# Substitutions in a minibinder against regulatory protein AsnC

The target was regulatory protein AsnC from Alphaproteobacteria.

Target sequence: MDDLDLRLISLLRHDGRRSVSELAGDLKVSRATVRSRMEKLVDTGEILGFTAVLRDDWRDLPIRAVTLVVVDGHNTEPVIRSLSAMTEVRAIHSTNGKWDLVLDVATRDLAAFDDALNRIRLIEGITGTETSLLLTTRKGPAVSASEFKDVLG

Starting minibinder sequence: HEPLLKFHRLGGGSAMVSIPDIDPDDEPFNERMFRALAEVTEQLTPEQAVQLARFFALQYRGNPRMYRRVRRLLRYYERLARQ

Co-folded model of the target and the binder:
Amino acid sequence: MDDLDLRLISLLRHDGRRSVSELAGDLKVSRATVRSRMEKLVDTGEILGFTAVLRDDWRDLPIRAVTLVVVDGHNTEPVIRSLSAMTEVRAIHSTNGKWDLVLDVATRDLAAFDDALNRIRLIEGITGTETSLLLTTRKGPAVSASEFKDVLG
Amino acid sequence: HEPLLKFHRLGGGSAMVSIPDIDPDDEPFNERMFRALAEVTEQLTPEQAVQLARFFALQYRGNPRMYRRVRRLLRYYERLARQ
Repeated sequence: MDDLDLRLISLLRHDGRRSVSELAGDLKVSRATVRSRMEKLVDTGEILGFTAVLRDDWRDLPIRAVTLVVVDGHNTEPVIRSLSAMTEVRAIHSTNGKWDLVLDVATRDLAAFDDALNRIRLIEGITGTETSLLLTTRKGPAVSASEFKDVLG
Repeated sequence: HEPLLKFHRLGGGSAMVSIPDIDPDDEPFNERMFRALAEVTEQLTPEQAVQLARFFALQYRGNPRMYRRVRRLLRYYERLARQ
């Protein structure tokens, strides 16, 4: 990945809807070069996709938590497949130590959160959980998944 | 000596409370848990205490005695949050 690729990625991170013509102008290369580089980045998996990022995305799912999971016999693969099917589970991380998985959980309200926890606890192979619930002071951005990871160490 | 509820202050005034699995039928555990809940809510803002108490009310909805105790605590903090 060269300097042009990094500059292209930077522009797209700022505005993923920029046209090929606009990108070509900004980067001072041909439209064909931009298309070729974008196609390469997608094909190699450097760009996985594009999505809309909403200012109030966190307000739609204000209940946030980190759930730590113990898996019987450390056989995490079937458990990860089950967890990946749950839209409430925003991220799944493998870890070492007394816990096997760390889940970033987000839901619309506490009733949905309770329901998600009950479904997690019923997954075959899960033998223990512990949930860290985020308590906010005001209506504002929730702590991000990366900030939750930093707190948990 | 580890507390049943682990409380962590975060930047910006937010807090995080770590909550173990709750068996609503385990009476000795539930007495200790209510004491822990009461202690932690004293360290939270009223708005945060409402959030935590609401979650505990859901956990104890199958135990009428504990549910009533948690609801009383919740109503206390709801009044404080309106002031």

Every structure and binding effect described here was predicted by computation, not measured.

## The paired strands and the surface around target Leu135

When V17L was introduced, the predicted complex was much weaker than with the starting design, which remained the current lead. Val17, in the binder's second strand, had formed a backbone hydrogen bond with target Leu133 and packed against target Leu135. Leucine kept the bond but lost the packing. Binder Leu52 also lost its hold on target Leu135, and binder Lys6 its salt bridge to target Glu130. A compact, beta-branched valine may fit this strand better than a longer side chain.

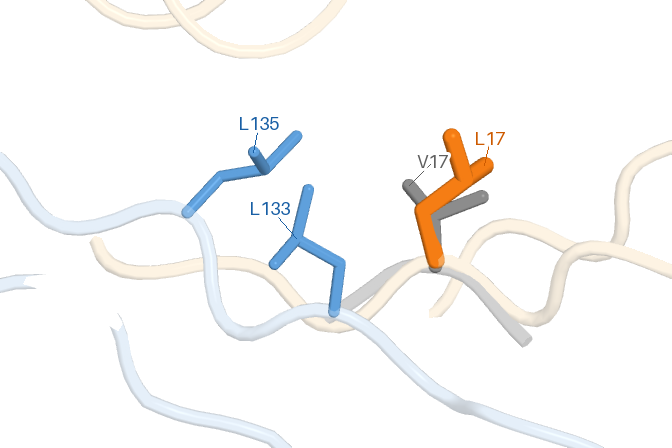
V17L beside target Leu133 and Leu135, with the old side chain gray, the new one orange and target residues blue. These views use one predicted model apiece and draw its polar contacts as dashes; the description keeps to bonds found in a majority of the models.

The Q51G variant looked like a worse binder than the current lead in the prediction. From the binder's second helix, Gln51 had rested against target Leu135 and hydrogen-bonded to the backbone of target Thr136. Glycine only grazed target Leu110, and neighbouring binder Leu52 stopped packing on target Leu135. Removing the side chain probably cost both packing and polar contact, and glycine also tends to destabilize helices.

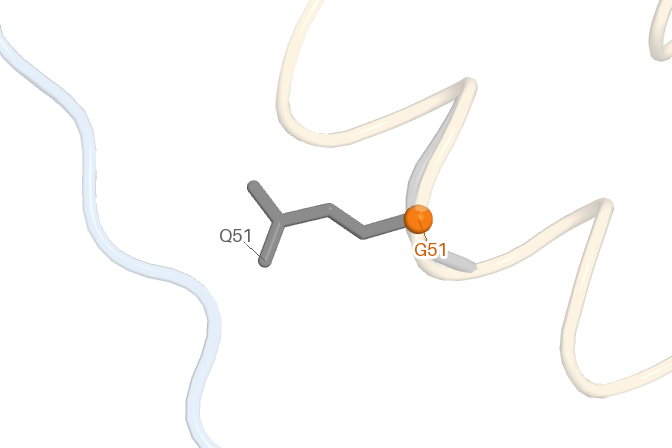
The Q51G substitution in the binder.

The binder carrying G13N, V17N and P20W was predicted to fall far short of the current lead. Previously, loop residue Gly13 had brushed target Thr137, Pro20 had brushed target Glu130, and Val17 had engaged target Leu133 and Leu135. The variant could not be placed reliably on the target. A polar group at position 17 or a bulky ring at 20 might have disturbed strand pairing, but their effects were not separated.

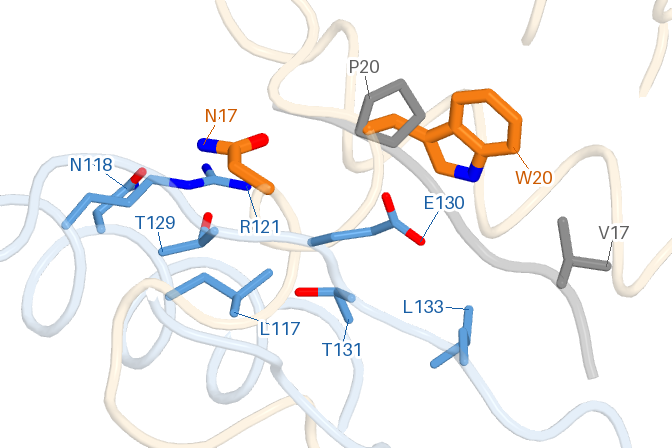
V17N and P20W overlaid on the earlier pose, near target Leu117, Arg121, Glu130 and Leu133.

As for S14F, A15W and F55K, the binder ended up with far worse predicted binding, and no dependable bound arrangement emerged. Ser14 had lightly touched target residues 134 to 137, while Ala15 had paired with the backbone of target Leu135. Phe55, in the second helix, had covered target Leu110, Phe113, Leu117 and Leu133. A charge would be poorly suited to that hydrophobic patch, although the new aromatic rings could also have crowded the strand.

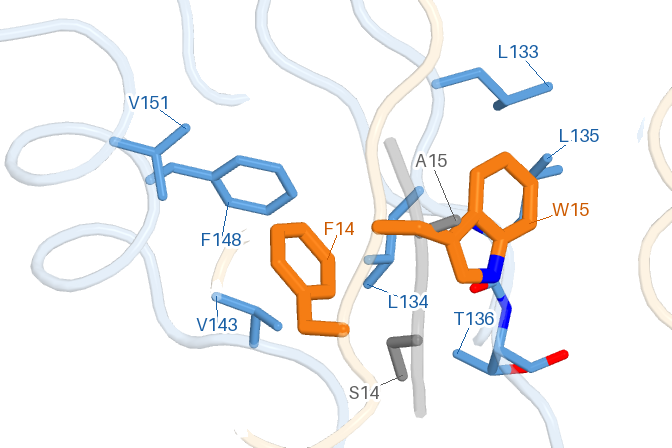
S14F and A15W overlaid on the earlier pose, near target Leu134, Leu135, Val143 and Phe148.

In the variant with H8R, S14R and N30S, predicted recognition of the target was better, and all three substitutions were carried forward in the current lead. Arg14 packed against target Leu134, which serine had only skimmed, plausibly using the long hydrocarbon portion of its side chain. Binder positions 8, in the first strand, and 30, in the first helix, had no lasting target contact before or after. The improvement came although binder Val17 and Leu52 no longer packed on target Leu135. Arg14 offered the most visible explanation, but it was not tested alone.

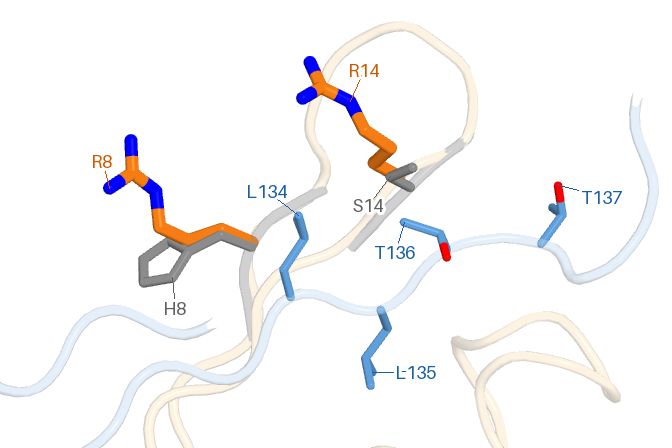
S14R and H8R, with target Leu134, Leu135, Thr136 and Thr137.

## The second strand and the loop beyond it

With S18N, P20L and E47D, the modelled complex seemed far more loosely bound, and its geometry was uncertain. In the current lead, Ser18 hydrogen-bonded to target Ser132, while Pro20 and Glu47 made only glancing contact with target Glu130 and Arg138, respectively. Losing the small hydroxyl group or the rigidity of proline might have mattered, but no single cause could be assigned.

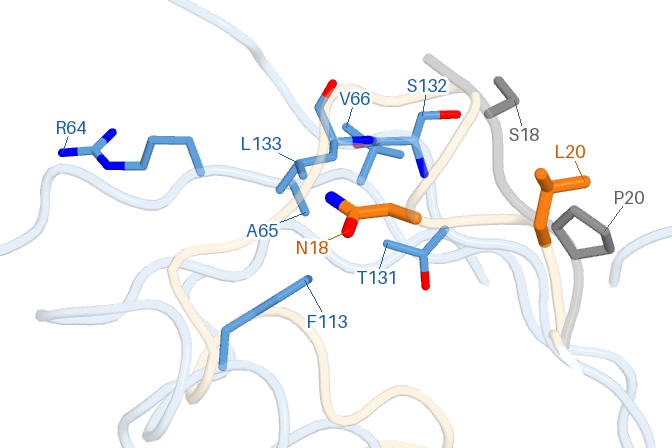
S18N and P20L overlaid on the earlier pose, near target Thr131, Ser132 and Leu133.

When M16L was introduced, the computed complex was weaker. Strand residue Met16 had packed on target Ser132. Leucine kept that contact and also reached target Leu134 and Val151, while binder Val17 and Leu52 regained their packing on target Leu135. These added contacts did not explain the decline.

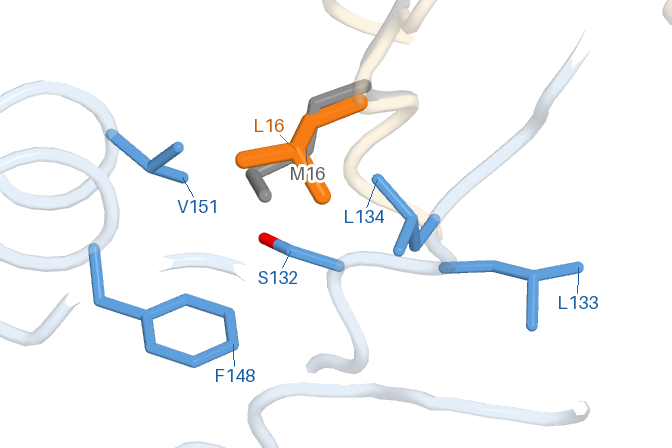
M16L among target Ser132, Leu134, Phe148 and Val151.

The V17F variant looked like a far worse binder than the current lead, with no trustworthy placement in the prediction. Val17 had supplied a backbone hydrogen bond to target Leu133 in the middle of the paired strand. Together with V17L, this suggested that hydrophobicity alone was insufficient here and that there was little room for anything larger than valine.

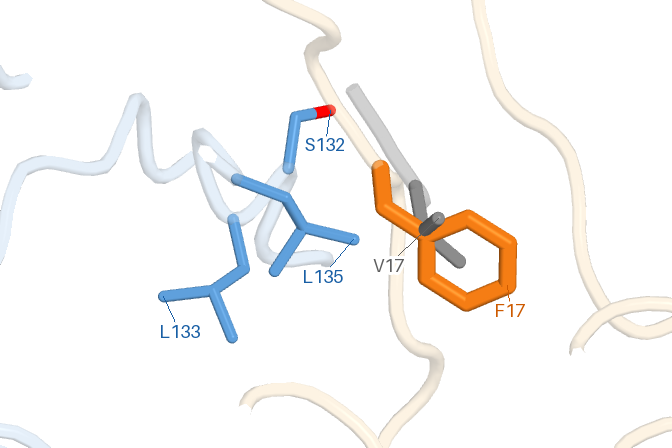
V17F overlaid on the earlier pose, beside target Ser132, Leu133 and Leu135.

The binder carrying D21N underperformed the current lead in predicted binding. Asp21, in the loop after the strand, had formed a salt bridge with target Arg121 and hydrogen bonds to the backbone and side chain of target Thr129. Asparagine lay against target Arg121 and hydrogen-bonded to it, but lost the salt bridge and the Thr129 contacts. Binder Val17 regained its packing on target Leu135. Because aspartate and asparagine are similar in size, the charge and hydrogen bonding of the carboxylate probably made the difference.

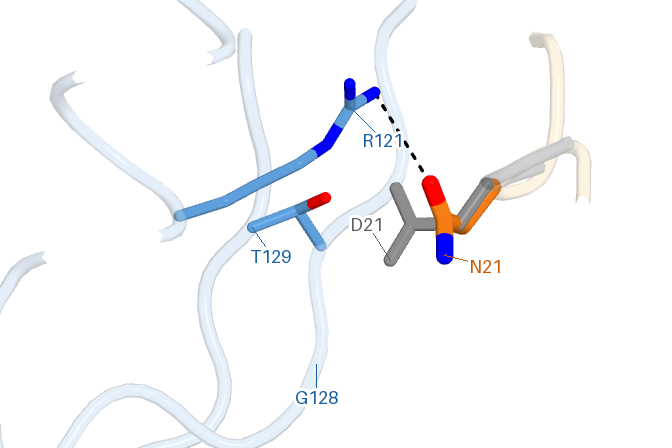
D21N beside target Arg121, Gly128 and Thr129.

## Where strand and helix meet the target's hydrophobic face

As for L44K, Q51S and F55Y, the binder was expected to bind far worse and had no reliable docked position. Loop residue Leu44 and helix residue Gln51 had both packed on target Leu135, with Gln51 also bonding to the target's Thr136 backbone. Binder Phe55 had occupied the patch around target Phe113. Adding a charge, shortening a side chain and adding a hydroxyl could each have spoiled this largely nonpolar fit.

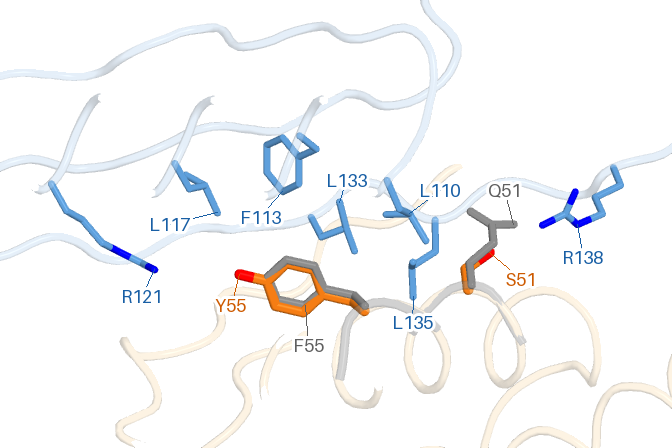
F55Y and Q51S overlaid on the earlier pose, near target Leu110, Phe113, Leu117 and Leu135.

In the L52A variant, predicted recognition of the target was poorer. Both leucine and alanine made only marginal contact with target Leu135. Elsewhere, binder Arg14 exchanged its packing on target Leu134 for a salt bridge with target Glu147, and binder Arg8 gained packing and a hydrogen bond at target Asp150. Leu52 may therefore have acted indirectly, by supporting the binder's fold from within the second helix.

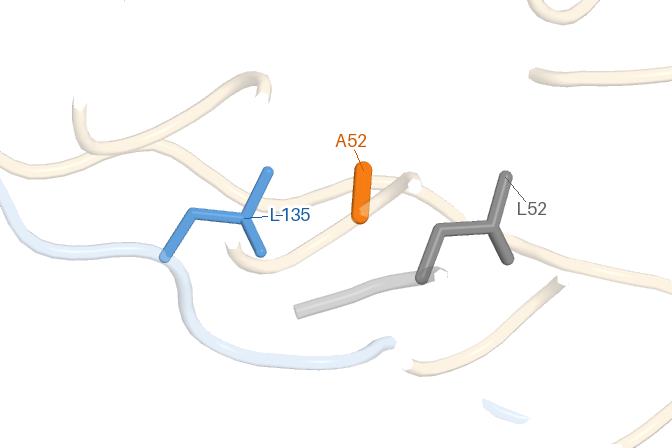
L52A beside target Leu135.

With M16I, S18Y and I19Q, the computed complex seemed much more loosely bound, and the new contacts could not be established. Met16 and Ser18 had both engaged target Ser132, while Ile19 had paired with the backbone of target Thr131. Changing shape, bulk and polarity together along this short stretch probably disrupted the strand pairing.

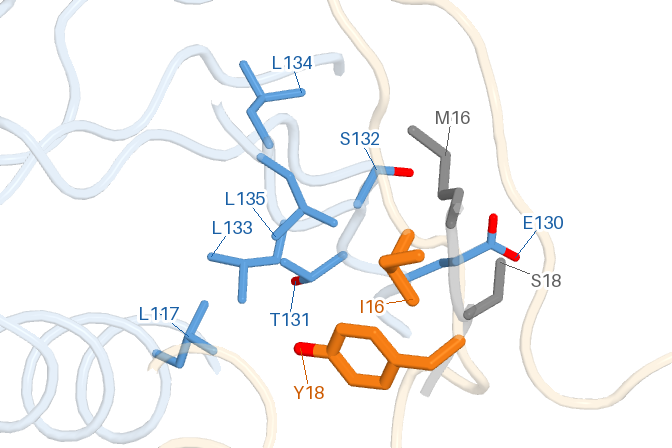
M16I and S18Y, with target Leu117 and the strand from Glu130 to Leu135.

When R14Q, Q48Y and L58V were introduced, the predicted complex was far weaker. Local contacts survived: Gln14 still met target Leu134, Tyr48 kept target Leu135 and added Thr136, and Val58 retained target Leu110 and Asp114. Binder Val17 also regained target Leu135. The losses lay elsewhere, as binder Lys6 gave up its salt bridge with target Glu130, binder Arg54 its packing on target Leu110, and binder Phe55 its packing on target Leu117. The substitutions may together have altered how the helix sat.

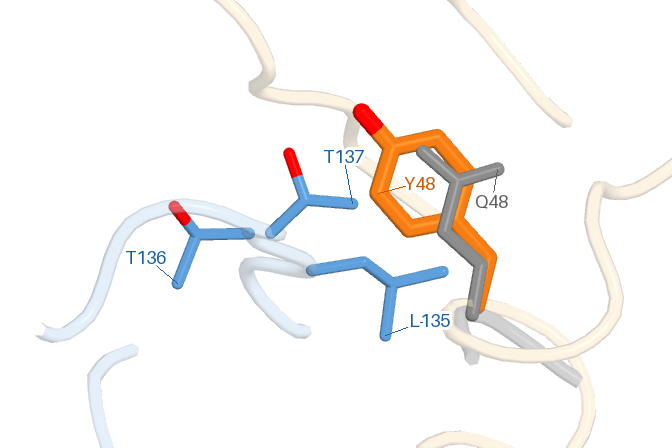
Q48Y beside target Leu135, Thr136 and Thr137.

The variant with Q51I, L52V and F55E looked like a far worse binder in the modelling, which found no convincing bound orientation. Isoleucine could not reproduce the side-chain hydrogen bond from binder Gln51 to target Thr136, and valine shortened a residue at the edge of target Leu135. Glutamate placed a negative charge where phenylalanine had met the hydrophobic patch, close to target Asp114. Any of these might have contributed.

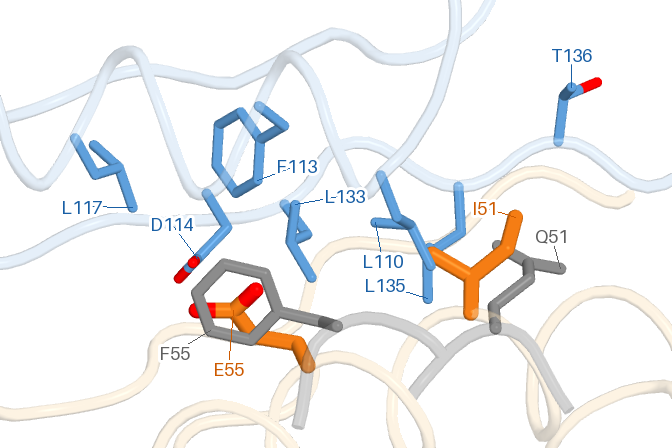
F55E and Q51I, with target Phe113, Asp114, Leu117, Leu135 and Thr136.

The binder carrying I19L greatly underperformed the current lead in predicted binding. Leucine kept the backbone bond to target Thr131 and added packing on target Phe113, Thr131 and Leu133, but the binder shifted. Its Arg14, Met16 and Val17 gained contacts with target Glu147, Val151 and Leu135, respectively, while its Asp21 lost all hold on target Thr129. Beta-branched isoleucine may have kept the strand and loop aligned in a way that extra packing could not replace.

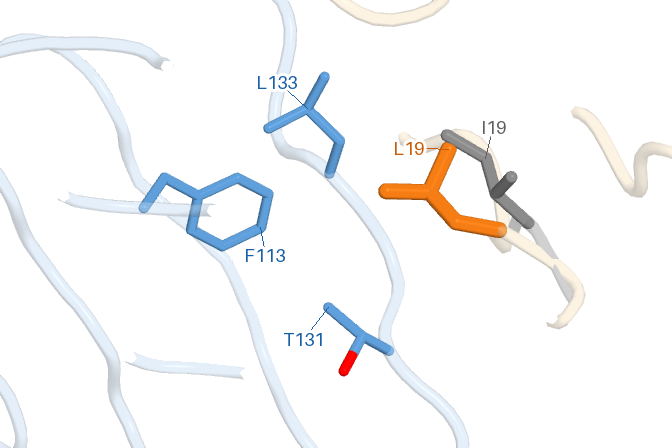
I19L beside target Phe113, Thr131 and Leu133.

## The charged edges of the interface

As for D21N, R54V and F55L, the binder was predicted to bind about as well as before, and the current lead was retained. Asn21 again traded the salt bridge with target Arg121 for a hydrogen bond, this time also pairing with the target's Thr129 backbone. Leu55 touched target Phe113 and Asp114, covering less of the hydrophobic patch. Val54 still packed on target Leu110 but removed a positive charge near target Arg138. Binder Gln59 gained a hydrogen bond to target Asn118, and binder Val17 packed on target Leu135. Since D21N alone had been unfavourable, one or both helix substitutions probably compensated.

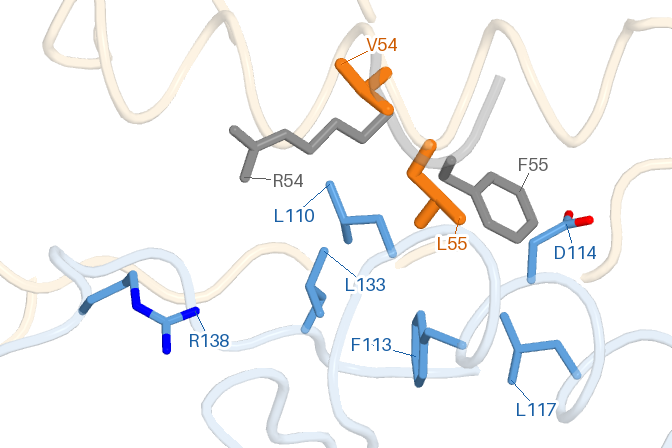
F55L and R54V, with target Leu110, Phe113, Asp114 and Arg138.

In the P20A variant, computed recognition of the target was poorer. Pro20 had only brushed target Glu130, and alanine made no consistent contact, although binder Val17 regained target Leu135. The contacts offered little explanation, but proline may have restrained the end of the strand next to binder Asp21.

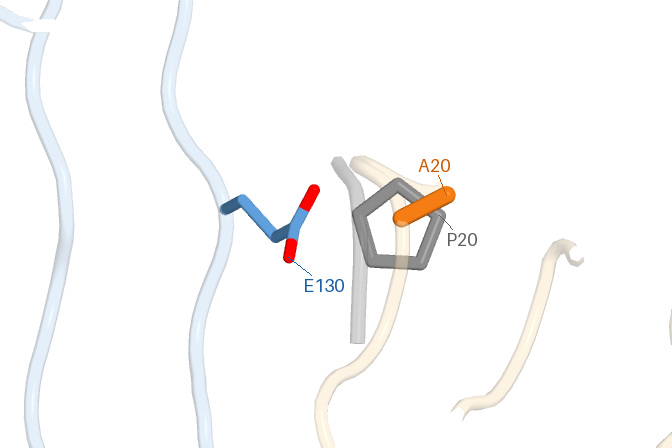
P20A near target Glu130.

With R54E, the modelled complex seemed more tightly bound, and this variant became the current lead. Arg54, in the second helix, had packed on target Leu110 while holding its positive charge close to target Arg138. Glutamate preserved the packing and removed the like-charge pairing. It formed no salt bridge of its own, so relief of repulsion was the likeliest reason, consistent with the apparent compensation in the variant containing R54V.

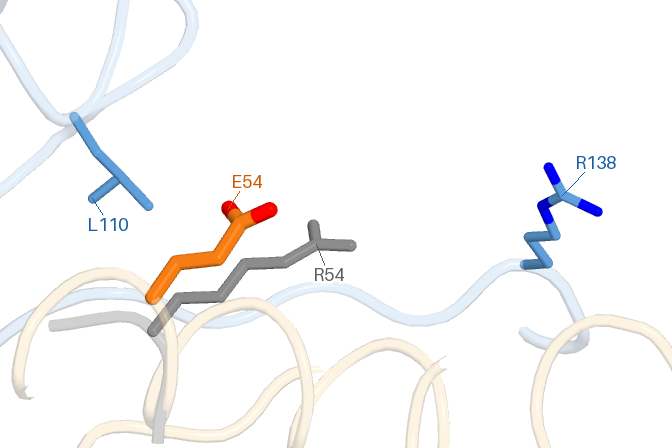
R54E beside target Leu110 and Arg138.

## The interface as a whole

The best design carried H8R, S14R, N30S and R54E, and was predicted to bind far better than the starting design, with a confidently modelled interface.

Final sequence: HEPLLKFRRLGGGRAMVSIPDIDPDDEPFSERMFRALAEVTEQLTPEQAVQLAEFFALQYRGNPRMYRRVRRLLRYYERLARQ

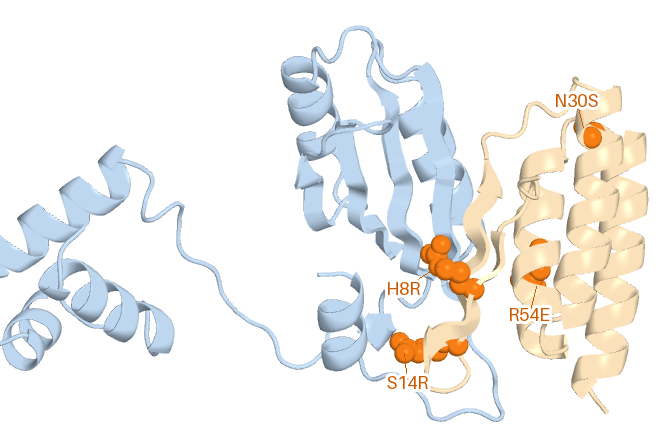
The final complex, with the target pale blue, the binder pale orange and side chains that differ from the start as orange spheres.

The predictions favoured a binder strand whose Ala15, Val17 and Ile19 paired with the backbones of target Leu135, Leu133 and Thr131. Positions 17 and 19 preferred their beta-branched residues even over leucine. Methionine was favoured over leucine at 16, proline over alanine at 20, and aspartate over asparagine at 21, facing target Arg121 and Thr129. Binder Ser18 bonded to target Ser132, and a long side chain at 14 could reach target Leu134.

On the helical side, the favoured design surrounded target Leu135 with binder Leu44, Gln48 and Gln51, kept Leu52, and set hydrophobic Phe55 and Leu58 against the target's helix. Binder Gln59 and Arg61 engaged target Asp114, while binder Glu47 formed a salt bridge with target Arg138. The predictions argued against a positive charge at binder position 54, larger residues at 17 and truncation at 51 or 52. Charged or polar groups at 55 also looked unfavourable, though they were tried only in combinations. Overall, preserving strand alignment and matching the target's charges served predicted binding better than simply adding contacts.